# Mutating a minibinder against a CapA domain protein

The target is a bacterial capsule synthesis protein, described as a CapA domain-containing protein.

Target sequence: MNVDVKEIAESVTLSLCGDVMMGRGVDQILPHTSSPELYEPYVRDARDYVGLAEHANGTISRHVSFDYIWGAALEELERFQPEIRLINLETAITRHDTPWPNKGINYRMHPNNAPCLTAAGIQCCALANNHVLDWHYGGLKETLTTLEDNGIAYSGAANTLADASRPAKLPLTGGGRMLVWSFGLADSGIPPEWRAKTSRAGVYLLDSESEEDVEALAQRITAEKHNGDIALISVHWGGNWGYEIPADHRYLAQRLIDAGADIIHGHSSHHPKGMELYHGKPILYGCGDLINDYEGISGHETFHADLALMFFCRWQLDRNEPAALWMTPLRRRRFTLEYASEDEARWLQETLNQVNGPESPTLTMDGDHRLHWLG

Starting binder sequence: MKLRFIEFLFKKLKIDPKDGIVDGFTEERLEKVLEEFREEEDVTDEEYEEVKGALEELLKMNQ

The two are predicted to dock like this:
Amino acid sequence: MNVDVKEIAESVTLSLCGDVMMGRGVDQILPHTSSPELYEPYVRDARDYVGLAEHANGTISRHVSFDYIWGAALEELERFQPEIRLINLETAITRHDTPWPNKGINYRMHPNNAPCLTAAGIQCCALANNHVLDWHYGGLKETLTTLEDNGIAYSGAANTLADASRPAKLPLTGGGRMLVWSFGLADSGIPPEWRAKTSRAGVYLLDSESEEDVEALAQRITAEKHNGDIALISVHWGGNWGYEIPADHRYLAQRLIDAGADIIHGHSSHHPKGMELYHGKPILYGCGDLINDYEGISGHETFHADLALMFFCRWQLDRNEPAALWMTPLRRRRFTLEYASEDEARWLQETLNQVNGPESPTLTMDGDHRLHWLG
Amino acid sequence: MKLRFIEFLFKKLKIDPKDGIVDGFTEERLEKVLEEFREEEDVTDEEYEEVKGALEELLKMNQ
């Protein structure tokens, strides 16, 4: 058998992106707007978030096409043709009008805008985050139904703990599966009341200090995974800003890889964070925001929060290891994505190399300004 | 003008657009931020009164 031909023929490309927030201001430019009413004590009208973006970067059309918000990301998806397209969905998809009380910020997108997800071919949404219950249990139930009606898999939130802790299972060409677990930690701002229980809808919320919680997830991974599967763990953890990786996050990620996880897909920070290769398996501690409506909002300029990364991984199925991992730098502007400039890509390269440290593979930049970490 | 004040408010109070305000959102603090806005942003008297009126409406809604 020709090993080089077989290894090439038995790989799969994954797209792994961080936070996608399609509510509030973003919802207001889509074809099917929700009520613009907000409960934030400083902004009561979602259209003001569109106005802030327009003040910063110029006019944004209303009733844009479903693919508008993706911009250059669609070009990258067409170029690399990933078989699996995963995001962290930080928005309830609902017409439900009862917000979670005293939350302050309550994101929703009208369900008729769900074609935004299919426009980018999104196949799976991680839901264990601090916004999926922003519109209470009714909003969660409609979110799940809307994803199901659009043929989109999900994990991390459900009507029961059993269902919330079950992985999404996506068939791969060649017979294996992509398994996606989604969970969150309280340090990402998930209210304790959102914890799913045997008879309570909610989020798969773990306590990183509870060996019982960690062991339960580890055993689910070990029990479910078969030869040919890729086990991905999507985790919503940590604060919005900063490059520090808490020791309990490192422990948890490594523990789950030891139990059979192949990829740790971290999120919650508004910007990308460091990456680690542990026993040949990638840990992405924070993928950052991909889509949001925070444009024109200042105060954290040192993080360059207008920049985003799309993460791509070519997975070698027979070795169950990454053959390549690369990133496309993008910039949010006028509620869509543009390619980042060379200087912006270089800033991301230098920043991530510094935070990854000398033991990490070095990020290199190619002629199209993509960043290569592995391969 | 309302949007310029909102942008200034996010900056001054370190409001996170995902998680909201960290500390109290009081009338006294907002009045102070409004006066700082007037001083730092070179607004006209007409612009100031517009923003002040919008802020008063916002405070009523927050009750």

Every structure and every effect on binding described here is predicted by computation, not measured.

## Trial 1: I15E

Is there any binding penalty from I15E? Yes, a large one is predicted. I15, in a binder loop, rests against the ring of target Y42, whereas the glutamate variant cannot be placed reliably on the target. A negative charge is probably a poor substitute for a hydrocarbon side chain beside that ring. We keep the starting design.

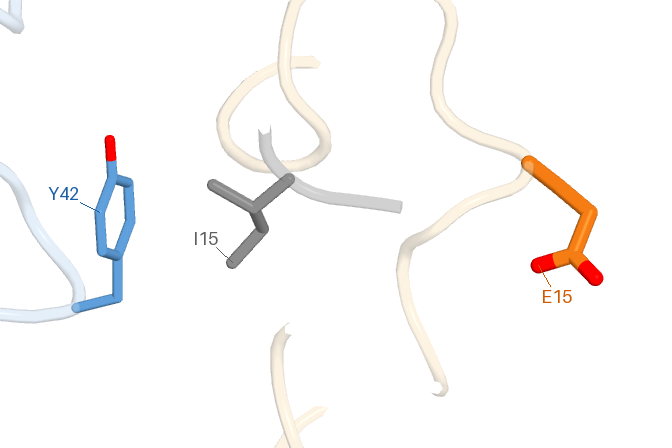
I15E beside target Y42, with the variant laid onto the earlier design's pose and the old side chain in gray, the new one in orange and the target residue in blue. The close-ups each come from a single predicted structure, whose polar contacts are dashed; only those that persist from model to model count as bonds in the text.

## Trial 2: I6V, F10N and D16T

Are I6V, F10N and D16T together deleterious to binding? Yes, they are predicted to be, and we leave them behind.

On the binder's first helix, I6 lies against target V43, D48 and L52, and F10 against target Y42, V43, Y49 and I297. In the binder loop, D16 hydrogen-bonds to target N240, W241 and H270. The variant has no dependable bound structure. It plausibly loses both hydrophobic surface and hydrogen bonds, but we cannot divide the blame.

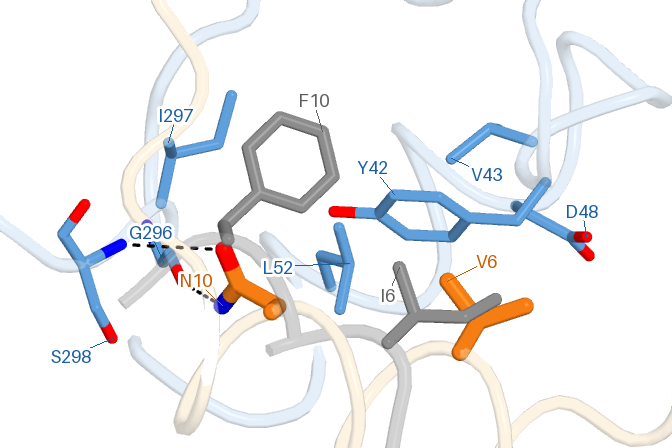
F10N and I6V among target residues including Y42, V43, D48, L52 and I297.

## Trial 3: L3Y

Does L3Y help, hurt or make no difference? It helps predicted binding a great deal. L3, on the binder's first helix, meets D48 and G51 on a target helix. Tyrosine keeps both and reaches target L52 too, so its broad ring may cover that surface better.

Elsewhere, binder E7, K14 and A54 gain contacts with target L52, G299 and P41, respectively. Binder K2 loses its salt bridge to target D48, and binder F10 leaves target V43 and Y49. We carry L3Y forward in the best design so far.

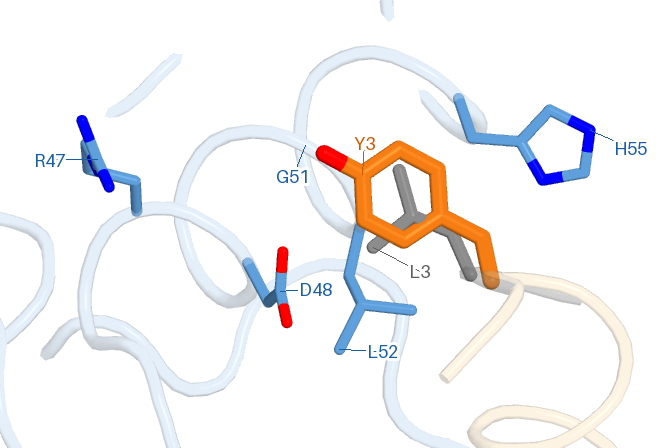
L3Y beside target R47, D48, G51, L52 and H55.

## Trial 4: D19G, G24D and A54V

Would D19G, G24D and A54V be a gain or a loss for binding? A heavy loss, in the prediction, so none is kept. In the binder loop, D19 hydrogen-bonds to target N240, while glycine only grazes target I105. On the binder's third helix, A54 touches target P41, a contact valine fails to hold. Binder loop position 24 makes no lasting contact either way. The missing hydrogen bond or a looser loop could contribute.

There is also a shift around the first helix. Binder K2 and Y3 form polar bonds to target D48, and Y3 meets target H55, while binder I6, E7 and K14 lose target V43, L52 and G299, respectively.

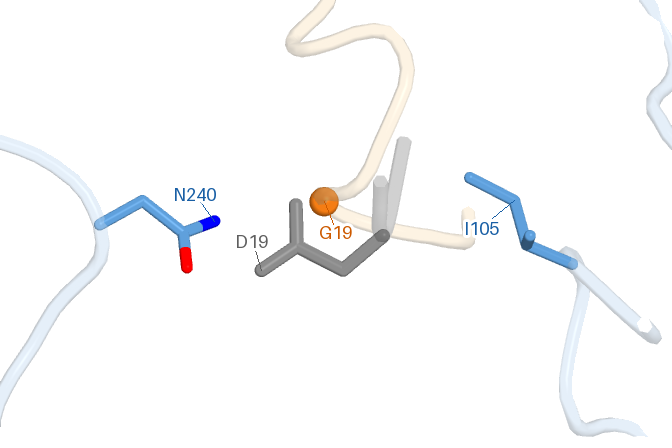
D19G with target I105 and N240.

## Trial 5: M1L

What happens to affinity when M1L is introduced? Predicted affinity falls sharply, so methionine stays. At the binder's N-terminus, M1 only brushes target P41 and Y42, and leucine finds no stable partner. The first-helix shift of trial 4 recurs, but the small local change does not explain so large a drop.

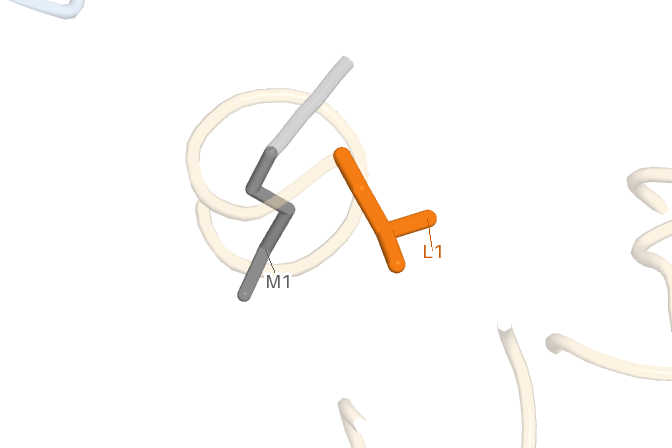
M1L, with the old binder laid onto the new pose and no target residue near enough to draw.

## Trial 6: I15Y

Relative to the best design so far, would I15Y be expected to raise or lower binding? Lower it, most likely, and by a lot. Tyrosine retains this loop position's contact with target Y42 and adds target Y49 and I297. It also hydrogen-bonds to Y49 and, through its backbone, to target H300.

Yet the same first-helix shift appears. The larger ring may disturb how the binder sits, although a shift shared by unrelated mutations is weak evidence of cause. More contacts at one residue need not make a better design, and I15 stays.

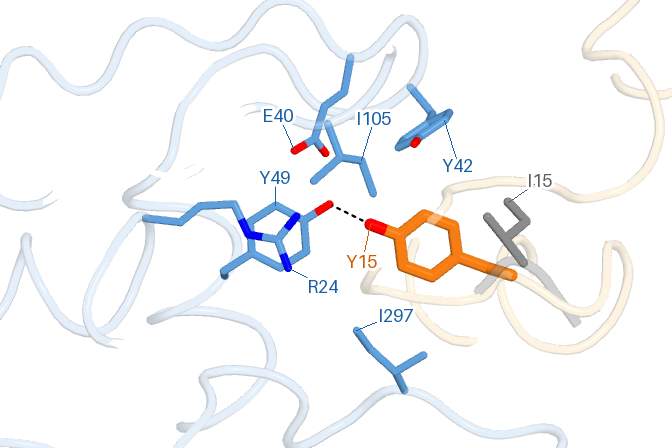
I15Y among target residues including Y42, Y49 and I297.

## Trial 7: F10N, K18W and G20N

Do F10N, K18W and G20N carry a binding penalty? Yes, the computed penalty is severe, and all are dropped. Binder F10 lies against target Y42 and I297, and loop residue G20 skims target Y42 and I105. Binder K18 forms a salt bridge with target E90, lies along target H131 and H270, and hydrogen-bonds to the backbone of target S268.

No trustworthy pose emerges for the variant. Bulky, uncharged tryptophan cannot replace that salt bridge, but losing the F10 ring or the glycine's flexibility may matter too.

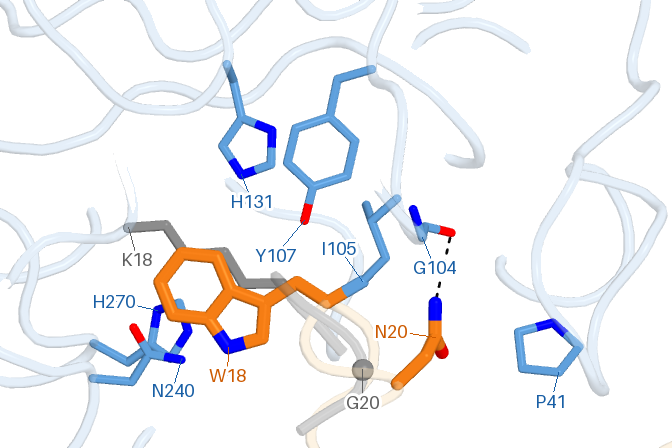
K18W and G20N with target residues including I105, Y107, H131 and H270.

## Trial 8: I15V, A54L and M61S

Is the combination of I15V, A54L and M61S deleterious? Yes, it is predicted to harm binding badly, and we set it aside. Valine at binder position 15 still meets target Y42. On the binder's third helix, however, A54 and M61 both touch target P41, whereas L54 has no lasting contact and S61 meets target R44. The first-helix shift returns as well. Poorer packing around P41 is one possible reason for the loss.

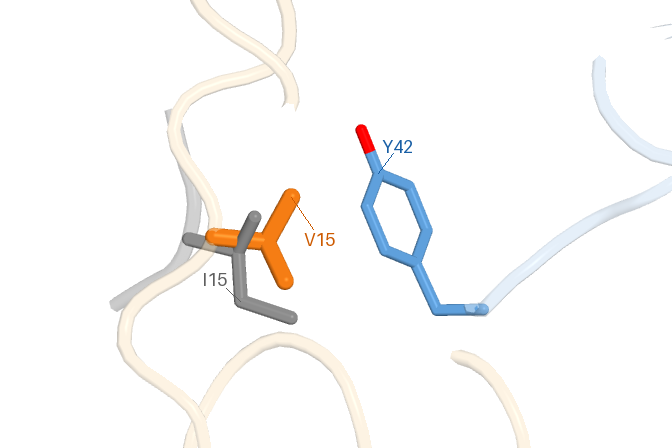
I15V next to target Y42.

## Trial 9: Y3V, K11R and A54L

How would you rate Y3V, K11R and A54L: helpful, harmful or neutral? Very harmful to modelled binding, so none is adopted. At binder position 3, valine keeps target G51 and L52 but trades D48 for H55. Farther along that helix, lysine and arginine at position 11 alike scarcely reach target S298.

Leucine at 54 again loses target P41, as does binder E57, and binder K18 no longer rests on target H131. Every variant with a larger residue at 54 has fared poorly, which hints at limited room, though each carries other mutations.

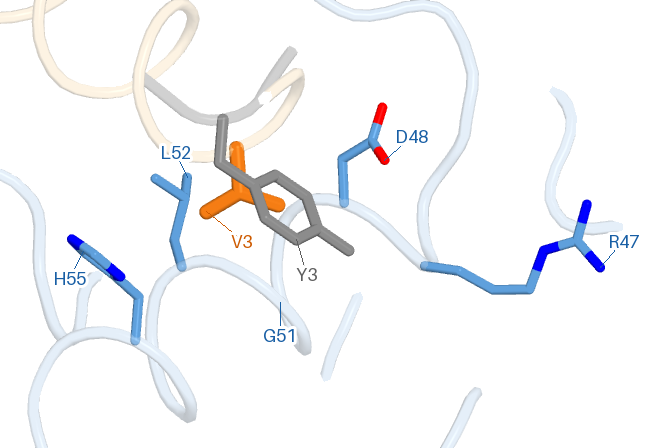
Y3V beside target R47, D48, G51, L52 and H55.

## Trial 10: L9M, D19M and M61N

Would binding gain or lose from L9M, D19M and M61N? It is predicted to lose heavily, so the best design so far stands. On the binder's first helix, position 9 goes from a glancing to a firm contact with target Y42. Binder position 61 exchanges its packing against target P41 for a backbone hydrogen bond to target R44.

Methionine at binder position 19 gives up the hydrogen bond to target N240 for faint contacts in a mostly polar patch. Together with trial 4, this suggests that aspartate suits the site, though neither trial isolates it.

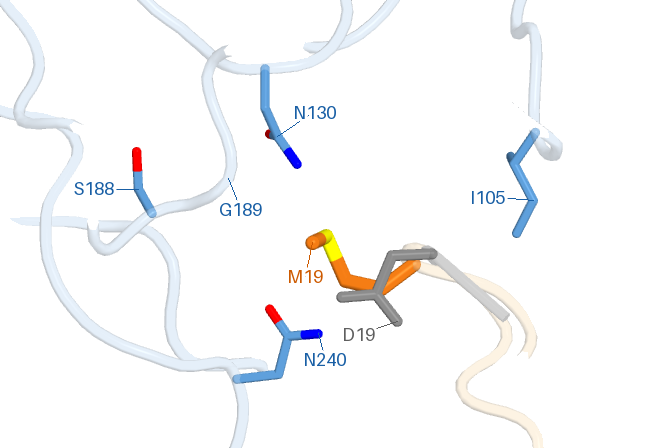
D19M near target I105, N130, S188, G189 and N240.

## Trial 11: K18R

What does K18R do to affinity? Predicted affinity holds about steady. Arginine preserves the binder lysine's contacts with target E90, H131, H270 and S268. It adds salt bridges to the target's D19 and D289 and reaches target Y107 and Y294. This acidic pocket seems to accept either positive side chain, with the cost of burying a larger one perhaps offsetting the extra bonds. We keep lysine.

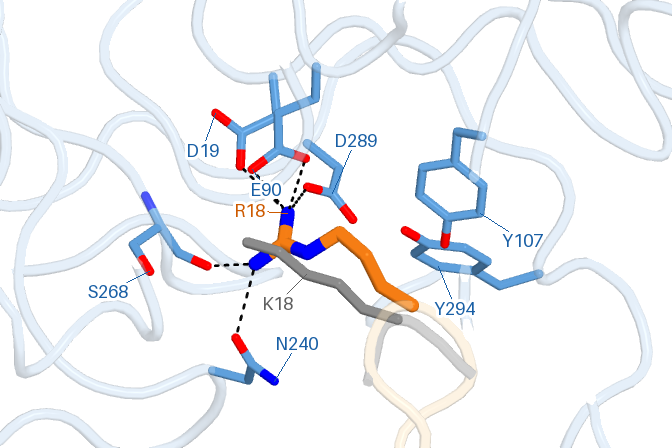
K18R among target residues including D19, E90, Y107, D289 and Y294.

## Trial 12: Y3E, P17M and K18R

Should we expect Y3E, P17M and K18R to raise or lower binding? Lower it greatly, the prediction says, and none is retained. The variant's placement is too uncertain to give new contacts.

Since K18R alone is about neutral, suspicion falls on the other two. Glutamate at binder position 3 would put a negative charge near target D48. Binder P17 nestles against target Y294 and I297 while its backbone hydrogen-bonds to target R24, and methionine may loosen a loop that proline holds in shape.

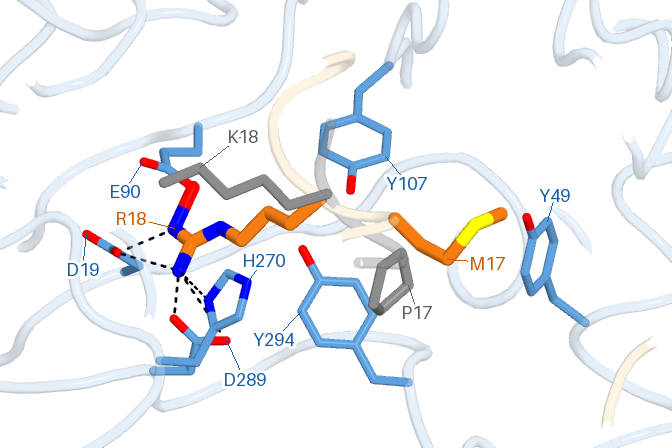
K18R and P17M with target residues including D19, E90, D289 and Y294.

## Trial 13: Y3L, I21R and F37L

Any binding penalty from Y3L, I21R and F37L? None; the prediction is a bonus, and all three enter the best design so far. Back at binder position 3, leucine keeps target G51 and L52 and touches H55 in place of D48. Binder F10 gains target Y49 and L52, and binder K18 gains a hydrogen bond to target H236.

Neither loop position 21 nor position 37, on the binder's second helix, holds a target contact before or after. Because tyrosine beats leucine in trial 3, these two mutations may act indirectly through the binder's shape, but the contacts do not show how.

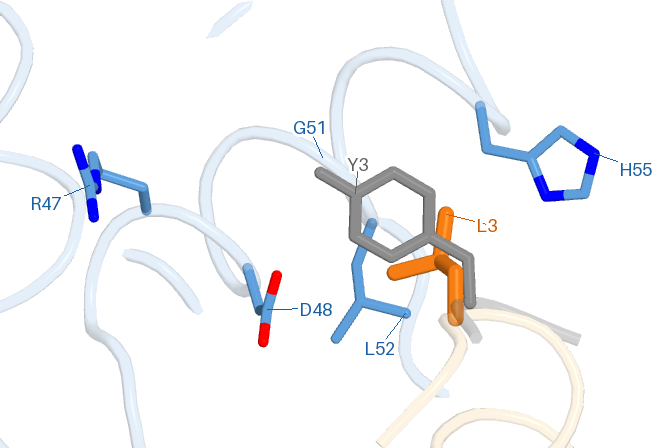
Y3L beside target R47, D48, G51, L52 and H55.

## Trial 14: K11R

Is K11R deleterious to binding? No, it is predicted to be about neutral. Both side chains are positive, and from this spot on the binder's first helix both merely graze target S298, so little seems to change. Lysine stays.

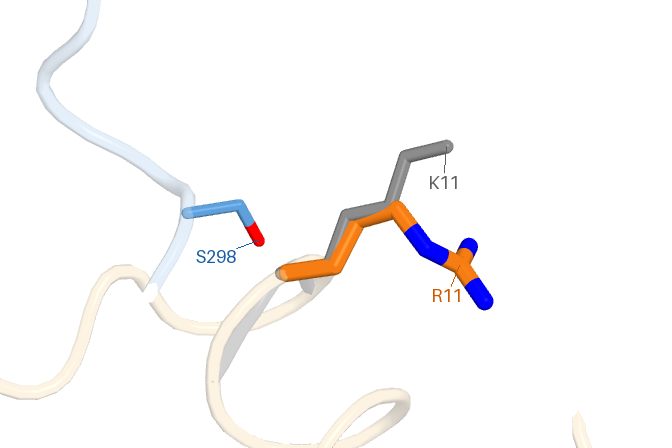
K11R near target S298.

## The best design and what the target wants

The best design overall comes from trial 13 and is predicted to bind far better than the start. With position 3 back at leucine, it differs from the start only by I21R and F37L.

Final sequence: MKLRFIEFLFKKLKIDPKDGRVDGFTEERLEKVLEELREEEDVTDEEYEEVKGALEELLKMNQ

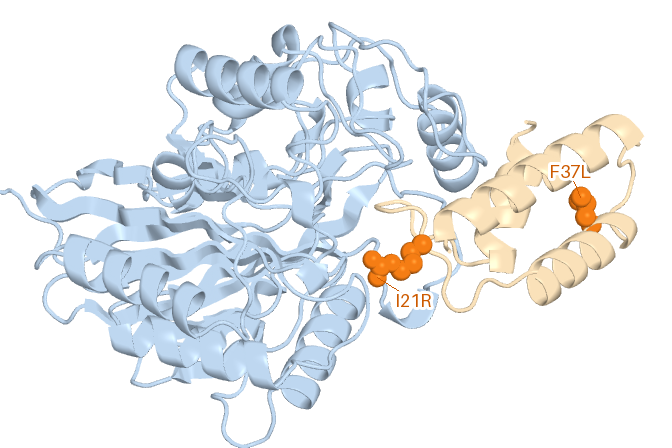
The whole final complex, with the target in pale blue, the binder in pale orange and the side chains of I21R and F37L as orange spheres.

The predictions favor hydrophobic side chains at binder positions 3, 6 and 10, covering the target helix from D48 to H55 and nearby Y42, V43 and I297. Position 3 takes leucine or tyrosine, depending on the rest of the binder. On the third helix, the favored design has a small A54 joining E57 and M61 around target P41, with L58 against target Y42.

In the binder loop, they favor isoleucine at 15 against target Y42, proline at 17, aspartates at 16 and 19 for hydrogen bonds around target N240, and lysine or arginine at 18 for the acidic pocket at target E90. Residues without direct contacts also seem to count, as R21 and L37 together suggest.

The clearest mutations to avoid are I15E, I15Y and M1L, each predicted to be costly alone. The predictions also disfavor valine or glutamate at 3, asparagine at 10, larger residues at 54, small polar residues at 61, and loss of the loop's proline or its charges at 16, 18 and 19, though that evidence comes only from combined mutations.